A tyrosine sits on a loop of our target, the ChrR-like cupin domain-containing protein from Pseudomonadota, with a proline beside it and two aspartates just beyond. What should an 85-residue helical minibinder offer such a surface? All structures and binding changes here are computed predictions, not measurements.

Target: MLYQQVDTAVIDGESLPWVPFTPYSDDVLLKYFKLDPIRGEIIVLMKAPKTMQLPKHHHSGTVVVYTLEGQWKYKEHDWVAGPGSVVFETAASCHTPEVVSTDEEGGYVVTLVTVMGDLVFVDENDKVLAIENWKTAMQRYLAYCEQHDIAPRDLTAFN

Starting binder, our first template: GKLTDEQLFIAFWRFKNEKDNAEKMKKFMREYFTPEQLEYLMEKGREKLAELEASGDDSEETRKTIEMLKRMFEVYEEYKKEEQQ

Here is the predicted structure of the unmutated complex.
């Protein structure tokens, strides 16, 4: 059964909900495409308004970010990422994201993000606040679906 | 109920970011905590405020934290009145 369900697949993103990035924000929205328990991978579309605030965080693994809309940066770097850009983040990187601009007032920075491993949210003194990974993402997704009477998809599968 | 240290820190971090928007603070209070957890949060906030005021630390970070805690207490009193209607 398990191996028969693991194959090359496509997912219709329009069928998936936008889930608030709770408890950190009600306004940063996440559309989860894949929550891989074996590799510890998250594939997610992120919508962040200009007012976005998320804690400083470390990554235990690599991150790839493709920007679809808007301009954003990490406070720790001089560059600004805009549409069409690809950001490659090393394992053990640490940064604080911010929105630079959106295409219109009330709009979003929209990014496709692939995360390996954990996000370790920290305070200004590097004290651990929370750990985020495929498991906490799954819990958030499933809780959202239950609260809103949405039949959840199996985001661990490739079908 | 009690909150973990992580839950306390996240709550205070959110209140610091949202201190100028009482409606967002109240929504967070309503949606994320039981009444007992909110009382615990306020008790811990009062302990933190007393610690910071006694410290003599007048850094910008400490002043911002003190400002946030006082604002949180004000909004919590408003929140309680609204929930008792």
């Amino acid at each position: 059964m398990l191996y028969q369900q693991v194959d090359t697949a496509v997912i219709d993103g329009e069928s998936l909900p936008w889930v608030p990035f709770t408890p950190y924000s009600d306004d940063v929205l996440l559309k989860y495409f894949k929550l891989d328990p074996i590799r510890g991978e998250i594939i997610v579309l992120m919508k962040a308004p200009k007012t976005m605030q998320l804690p400083k965080h470390h990554h235990s693994g690599t991150v790839v970010v493709y920007t679809l809309e808007g301009q954003w940066k990490y406070k720790e770097h001089d560059w600004v990422a805009g549409p069409g850009s690809v950001v490659f983040e090393t394992a053990a990187s640490c940064h604080t994201p911010e929105v630079v601009s959106t295409d219109e007032e009330g709009g979003y920075v929209v990014t496709l993000v692939t995360v390996m491993g954990d996000l370790v949210f920290v305070d200004e003194n590097d004290k651990v606040l929370a750990i985020e990974n495929w498991k906490t993402a799954m819990q958030r997704y499933l809780a959202y679906c239950e609260q809103h009477d949405i039949a959840p998809r199996d985001l661990t599968a490739f079908n | 109920g009690k909150l973990t240290d992580e839950q306390l820190f996240i709550a205070f971090w959110r209140f610091k970011n949202e201190k100028d928007n009482a409606e967002k603070m109240k929504k967070f209070m309503r949606e994320y905590f039981t009444p007992e957890q909110l009382e615990y949060l306020m008790e811990k906030g009062r302990e933190k405020l007393a610690e910071l005021e006694a410290s003599g630390d007048d850094s910008e970070e400490t002043r911002k934290t003190i400002e946030m805690l006082k604002r949180m207490f004000e909004v919590y009193e408003e929140y309680k009145k609204e929930e008792q209607q």

Begin with R14A/N17Q/E61V. Binder Arg14 pairs with target Asp26, hydrogen-bonds to the Pro23 backbone and rests against that tyrosine, Tyr24. Binder Asn17 hydrogen-bonds to target Gln53, and binder Glu61 lies near target Glu124. Does this variant enhance binding?

Result: No, predicted binding falls sharply, and no reliable pose emerges. Losing arginine's interactions may be responsible, but the three mutations cannot be separated.

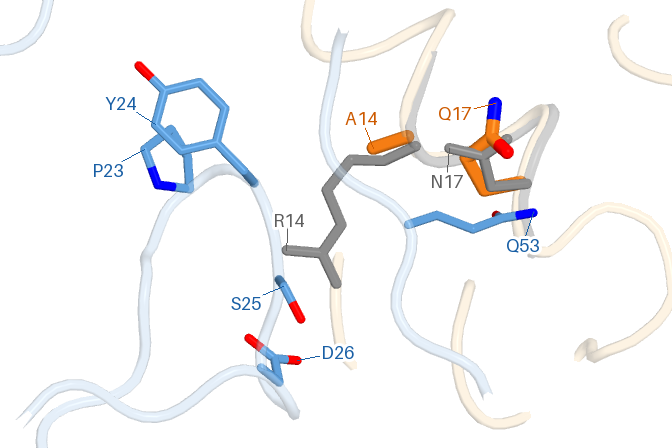
R14A/N17Q overlaid on the template's pose near target Pro23, Tyr24, Asp26 and Gln53, with old side chains gray, new ones orange and target residues blue. These views use one predicted model apiece and draw its polar contacts as dashes; some don't hold up in repeat predictions, and the text doesn't count them.

R14L/Y32F replaces the same arginine along with binder Tyr32, which touches target Thr22 and Pro23 and hydrogen-bonds to Asp26. What effect do you expect?

Result: Binding is expected to diminish greatly. The binder's placement becomes uncertain, perhaps because neither new side chain can hydrogen-bond to the aspartate.

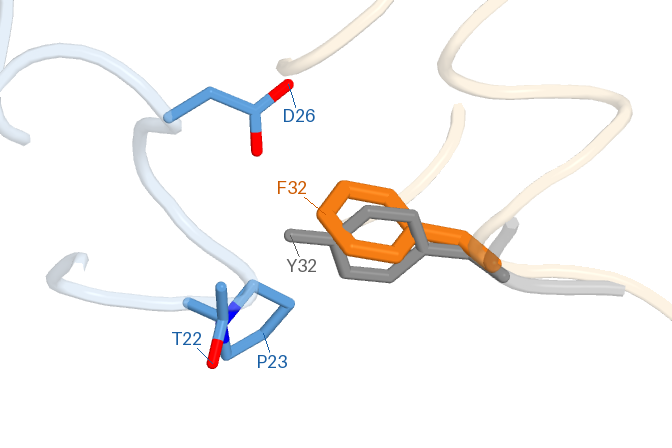
Y32F overlaid on the template's pose, beside target Thr22, Pro23 and Asp26.

We need a binder at least as good as the template. F9I/R14V changes the arginine and binder Phe9, which lies against target Asp123 and Leu129. Does it clear that bar?

Result: No, it is predicted to fall far short, with no dependable pose. Both replacements are β-branched, which helices tend to dislike, and valine cannot supply arginine's charge.

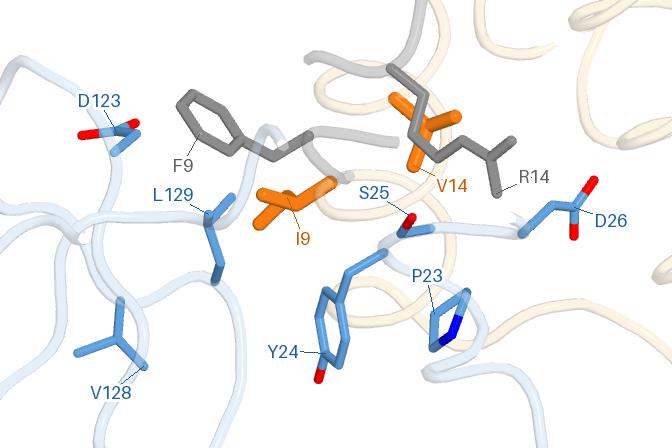
F9I/R14V with target Pro23, Tyr24, Asp26, Asp123 and Leu129.

F9G/E31K/E61K removes that phenylalanine ring and reverses the charges of binder Glu31 and Glu61, near target Asp26 and Glu124 respectively. True or false: this costs binding.

Result: False; predicted binding rises greatly, and this becomes the template. Binder Lys31 forms a salt bridge with target Asp26, taking over from binder Lys27. Binder Lys61 grazes target Glu124 and Asn125, and Gly9 only brushes target Leu129. Relief of charge repulsion is a plausible explanation, though no mutation is tested alone.

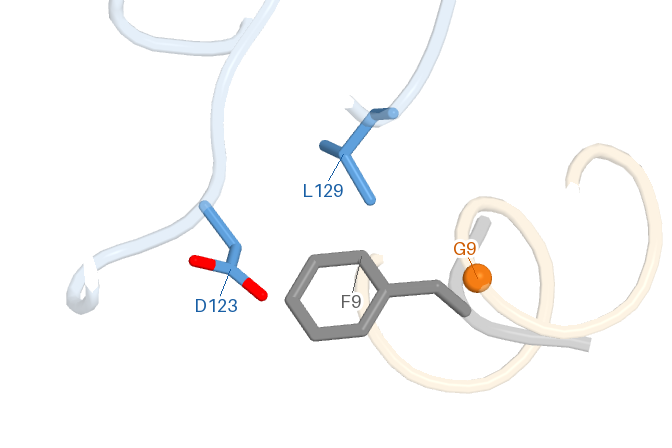
F9G beside target Asp123 and Leu129.

In this template, binder Asn17 rests on target Gln53, while Phe28 lightly touches target Pro23. Does N17L/F28A/K61M, which also replaces the lysine near target Glu124, enhance binding?

Result: No, modelled binding drops steeply. Leu17 keeps the contact with target Gln53 and Met61 settles against target Glu124 and Asn125, but Ala28 makes no lasting contact. Binder Trp13 and Arg14 lose their packing on target Gln53 and Tyr24 respectively. Perhaps the phenylalanine braces the binder's helices.

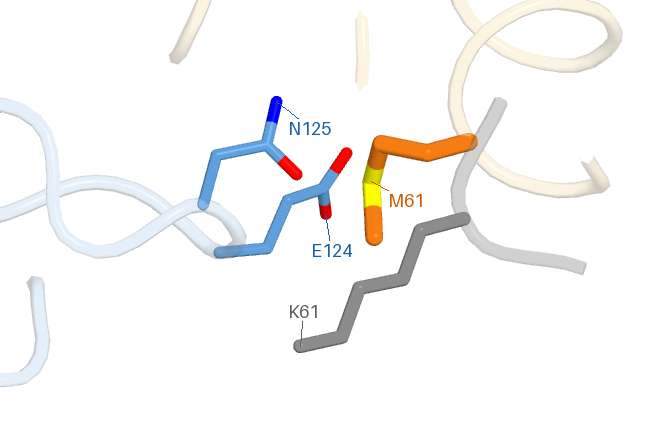
K61M beside target Glu124 and Asn125.

F28Y/Y32F adds a hydroxyl to the binder ring that skims target Pro23 and removes one from the ring that bonds to target Asp26. Briefly, what should happen?

Result: Binding is expected to diminish. Binder Tyr28 still only skims the proline, while Phe32 keeps target Thr22 but loses Pro23 and Asp26. Those losses are a likely cause.

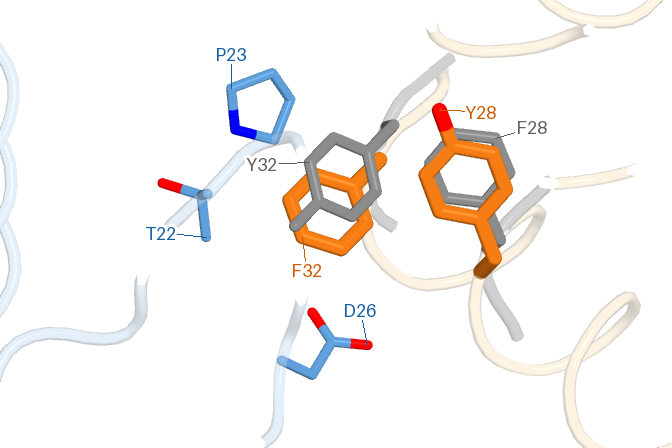
F28Y/Y32F with target Thr22, Pro23 and Asp26.

G9F/R14K restores the ring near target Leu129 and substitutes lysine for the arginine that holds target Pro23, Tyr24 and Asp26. Does it at least equal the template?

Result: No, it falls far short in the prediction and finds no convincing pose. Positive charge alone may not replace arginine's broad, hydrogen-bonding tip, although the restored ring could also contribute.

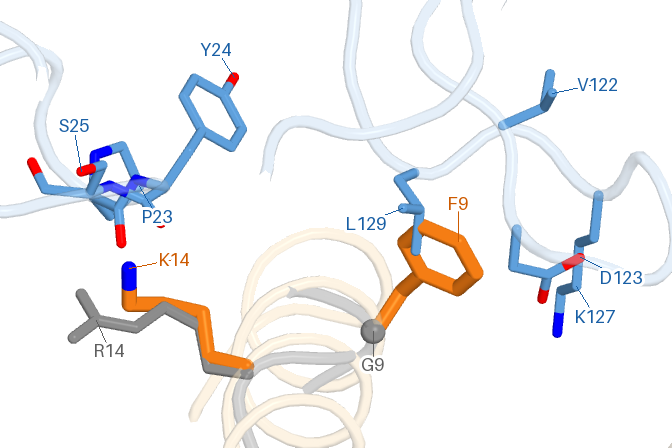
G9F/R14K overlaid on the template's pose, near target Pro23, Tyr24, Asp123 and Leu129.

Binder Glu6 leans on target Ala130, and Gly9 hardly reaches target Leu129. True or false: E6S/G9S sacrifices some binding.

Result: False; predicted binding is about the same, and the template stays. Binder Ser6 hydrogen-bonds to the target's Leu129 backbone, while Ser9 remains a marginal contact. The new bond may simply offset the lost packing.

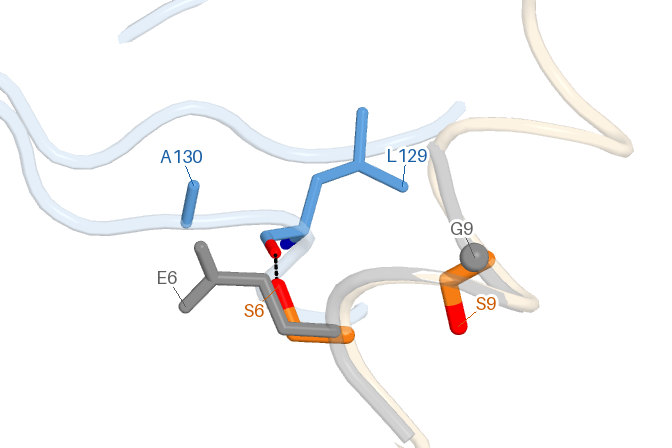
E6S/G9S beside target Leu129 and Ala130.

F28Q/K61R alters two light contacts, one with target Pro23 and the other with Glu124 and Asn125. Does it improve binding?

Result: No, computed binding is much weaker. Binder Arg61 gains a hydrogen bond and packing with target Asn125, Gln28 has no stable contact, and packing shifts around target Pro23. These contacts do not readily explain so large a loss, but it again fits a structural role for binder Phe28.

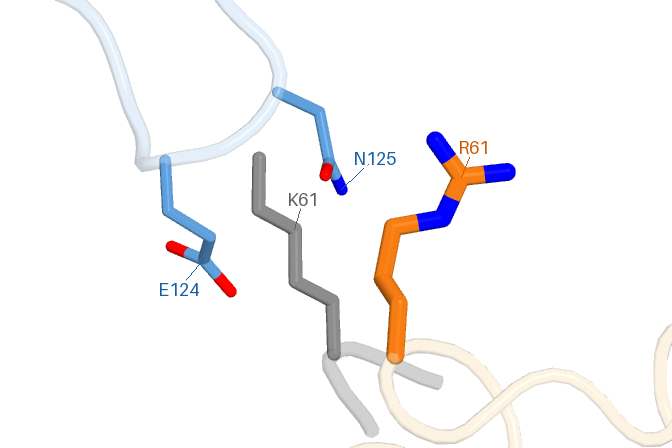
K61R beside target Glu124 and Asn125.

Binder Lys16 forms a salt bridge with target Glu124, which binder Thr65 just reaches. R14Y/K16T/T65H replaces both, plus the arginine on the tyrosine loop. What is your forecast?

Result: Binding is expected to diminish greatly, and the pose is unresolved. Removing two salt bridges to an acidic surface is a reasonable suspect.

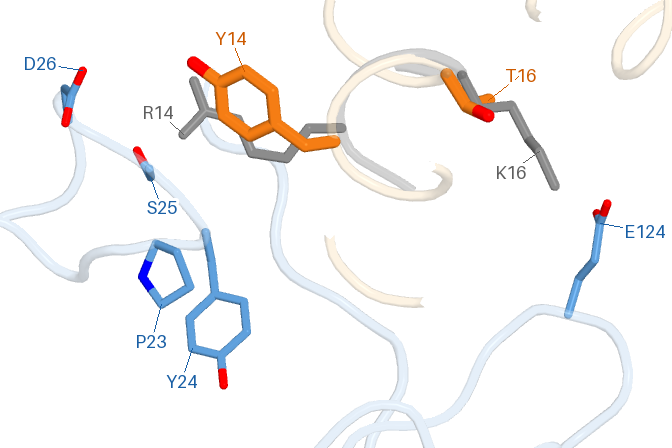
R14Y/K16T with target Pro23, Tyr24, Asp26 and Glu124.

E6G/I10A trims the glutamate touching target Ala130 and binder Ile10, which nestles against target Pro23 and Tyr24. Does it meet the template's standard?

Result: No, predicted binding falls far below it, without a trustworthy pose. Alanine may cover the loop too poorly, and glycine may loosen the helix.

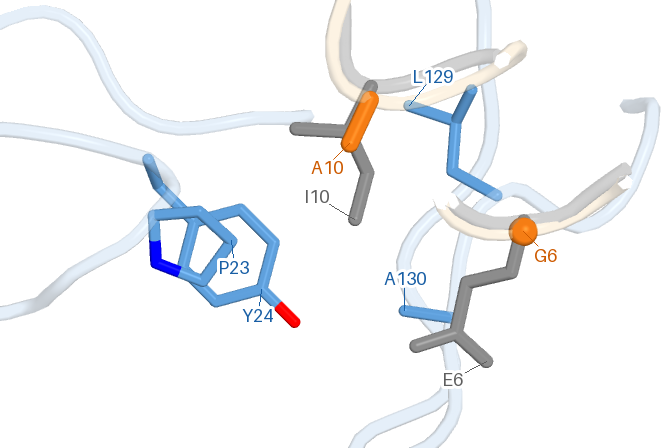
E6G/I10A overlaid on the template's pose, with target Pro23, Tyr24, Leu129 and Ala130.

E6S/K16R changes that same glutamate and the lysine paired with target Glu124. True or false: binding suffers.

Result: False; predicted binding improves, and both mutations enter the template. Ser6 again bonds to the target's Leu129 backbone, while Arg16 keeps the salt bridge and adds packing against target Glu124. Since E6S/G9S changes little, the arginine may be what helps, though it is never tested alone.

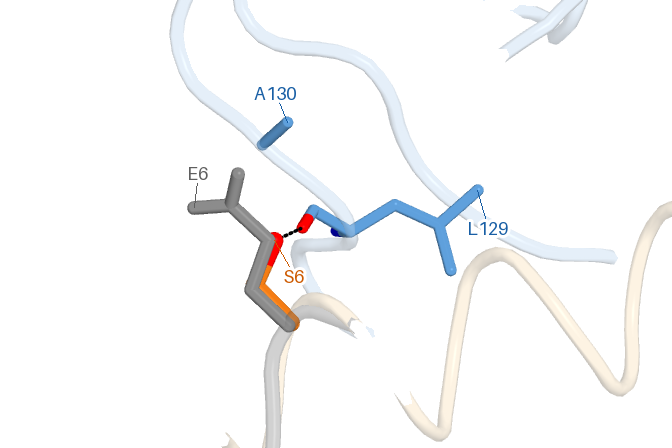
E6S beside target Leu129 and Ala130.

Binder Trp13 now touches target Tyr24, Gln53, Leu54, Pro55 and Leu129, and Lys61 hydrogen-bonds to the target's Glu124 backbone. Does W13N/K61H enhance binding?

Result: No, modelled binding is greatly reduced, and the binder cannot be placed reliably. A small, polar asparagine probably cannot span the surface that tryptophan covers, and losing the lysine may add to the cost.

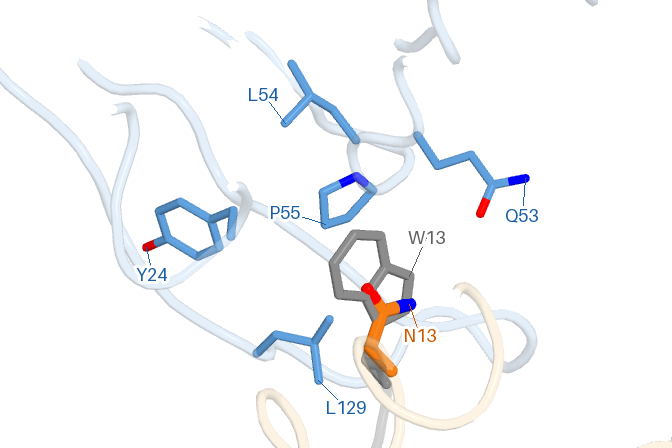
W13N among target Tyr24, Gln53, Leu54, Pro55 and Leu129.

G9L/K24Q enlarges the glycine near target Leu129 and neutralizes binder Lys24, the partner of target Asp27. What is the expected effect?

Result: Binding is expected to diminish. Leu9 meets target Lys127 and Lys31 adds packing on target Asp26, but Gln24 loses the salt bridge and merely grazes that same Asp26. The added packing apparently cannot repay the lost charge pair.

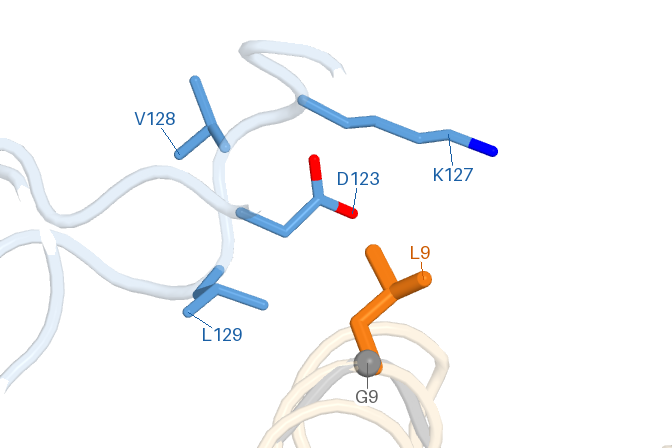
G9L with target Asp123, Lys127, Val128 and Leu129.

R16I/K31R/Y32H changes the binder's salt-bridge partners for target Glu124 and Asp26, plus the tyrosine touching target Thr22, Pro23 and Asp26. Is it at least as good as the template?

Result: No, it is predicted to fall short. Ile16 scarcely reaches target Glu124, Arg31 holds no steady contact, and His32 keeps target Thr22 and Asp26 but loses Pro23. The two missing salt bridges probably matter.

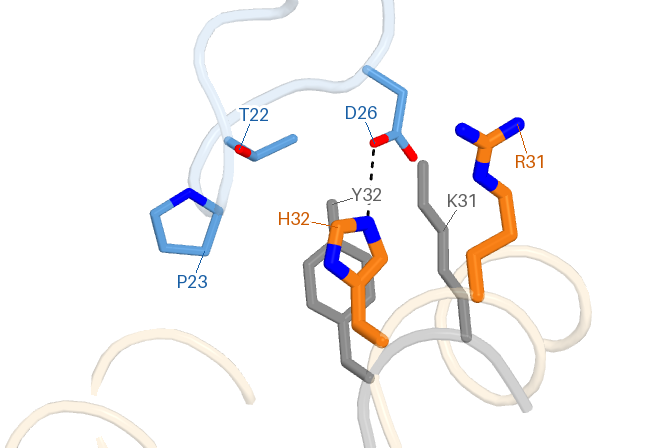
K31R/Y32H beside target Thr22, Pro23 and Asp26.

The best design therefore carries E6S/F9G/K16R/E31K/E61K. Its interface is confidently modelled, and its predicted binding is far better than that of the starting binder.

Final sequence: GKLTDSQLGIAFWRFRNEKDNAEKMKKFMRKYFTPEQLEYLMEKGREKLAELEASGDDSEKTRKTIEMLKRMFEVYEEYKKEEQQ

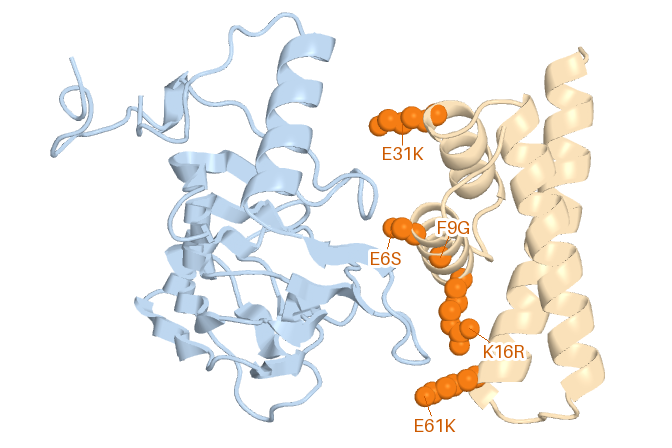
The final complex, with the target pale blue, the binder pale orange and side chains that differ from the start as orange spheres.

So what does this target want? The predictions favor a first helix with hydrophobic Ile10 against target Pro23 and Tyr24, a broad Trp13 reaching from target Tyr24 to Pro55 and Leu129, and Arg14 tying the tyrosine loop's backbone to target Asp26. Every variant replacing one of these three fares far worse, although each carries other mutations too.

Around that core, they favor positive side chains facing the target's acids: binder Lys24 at target Asp27, Lys31 at Asp26, and Arg16 and Lys61 at Glu124. They also favor keeping binder Tyr32, with its hydrogen bond, and Phe28, possibly as internal support, while binder positions 6 and 9 accept small residues. Avoid placing acids opposite acids, shrinking the hydrophobic core of the interface, or trading salt bridges for extra packing, and do not assume that lysine and arginine are interchangeable.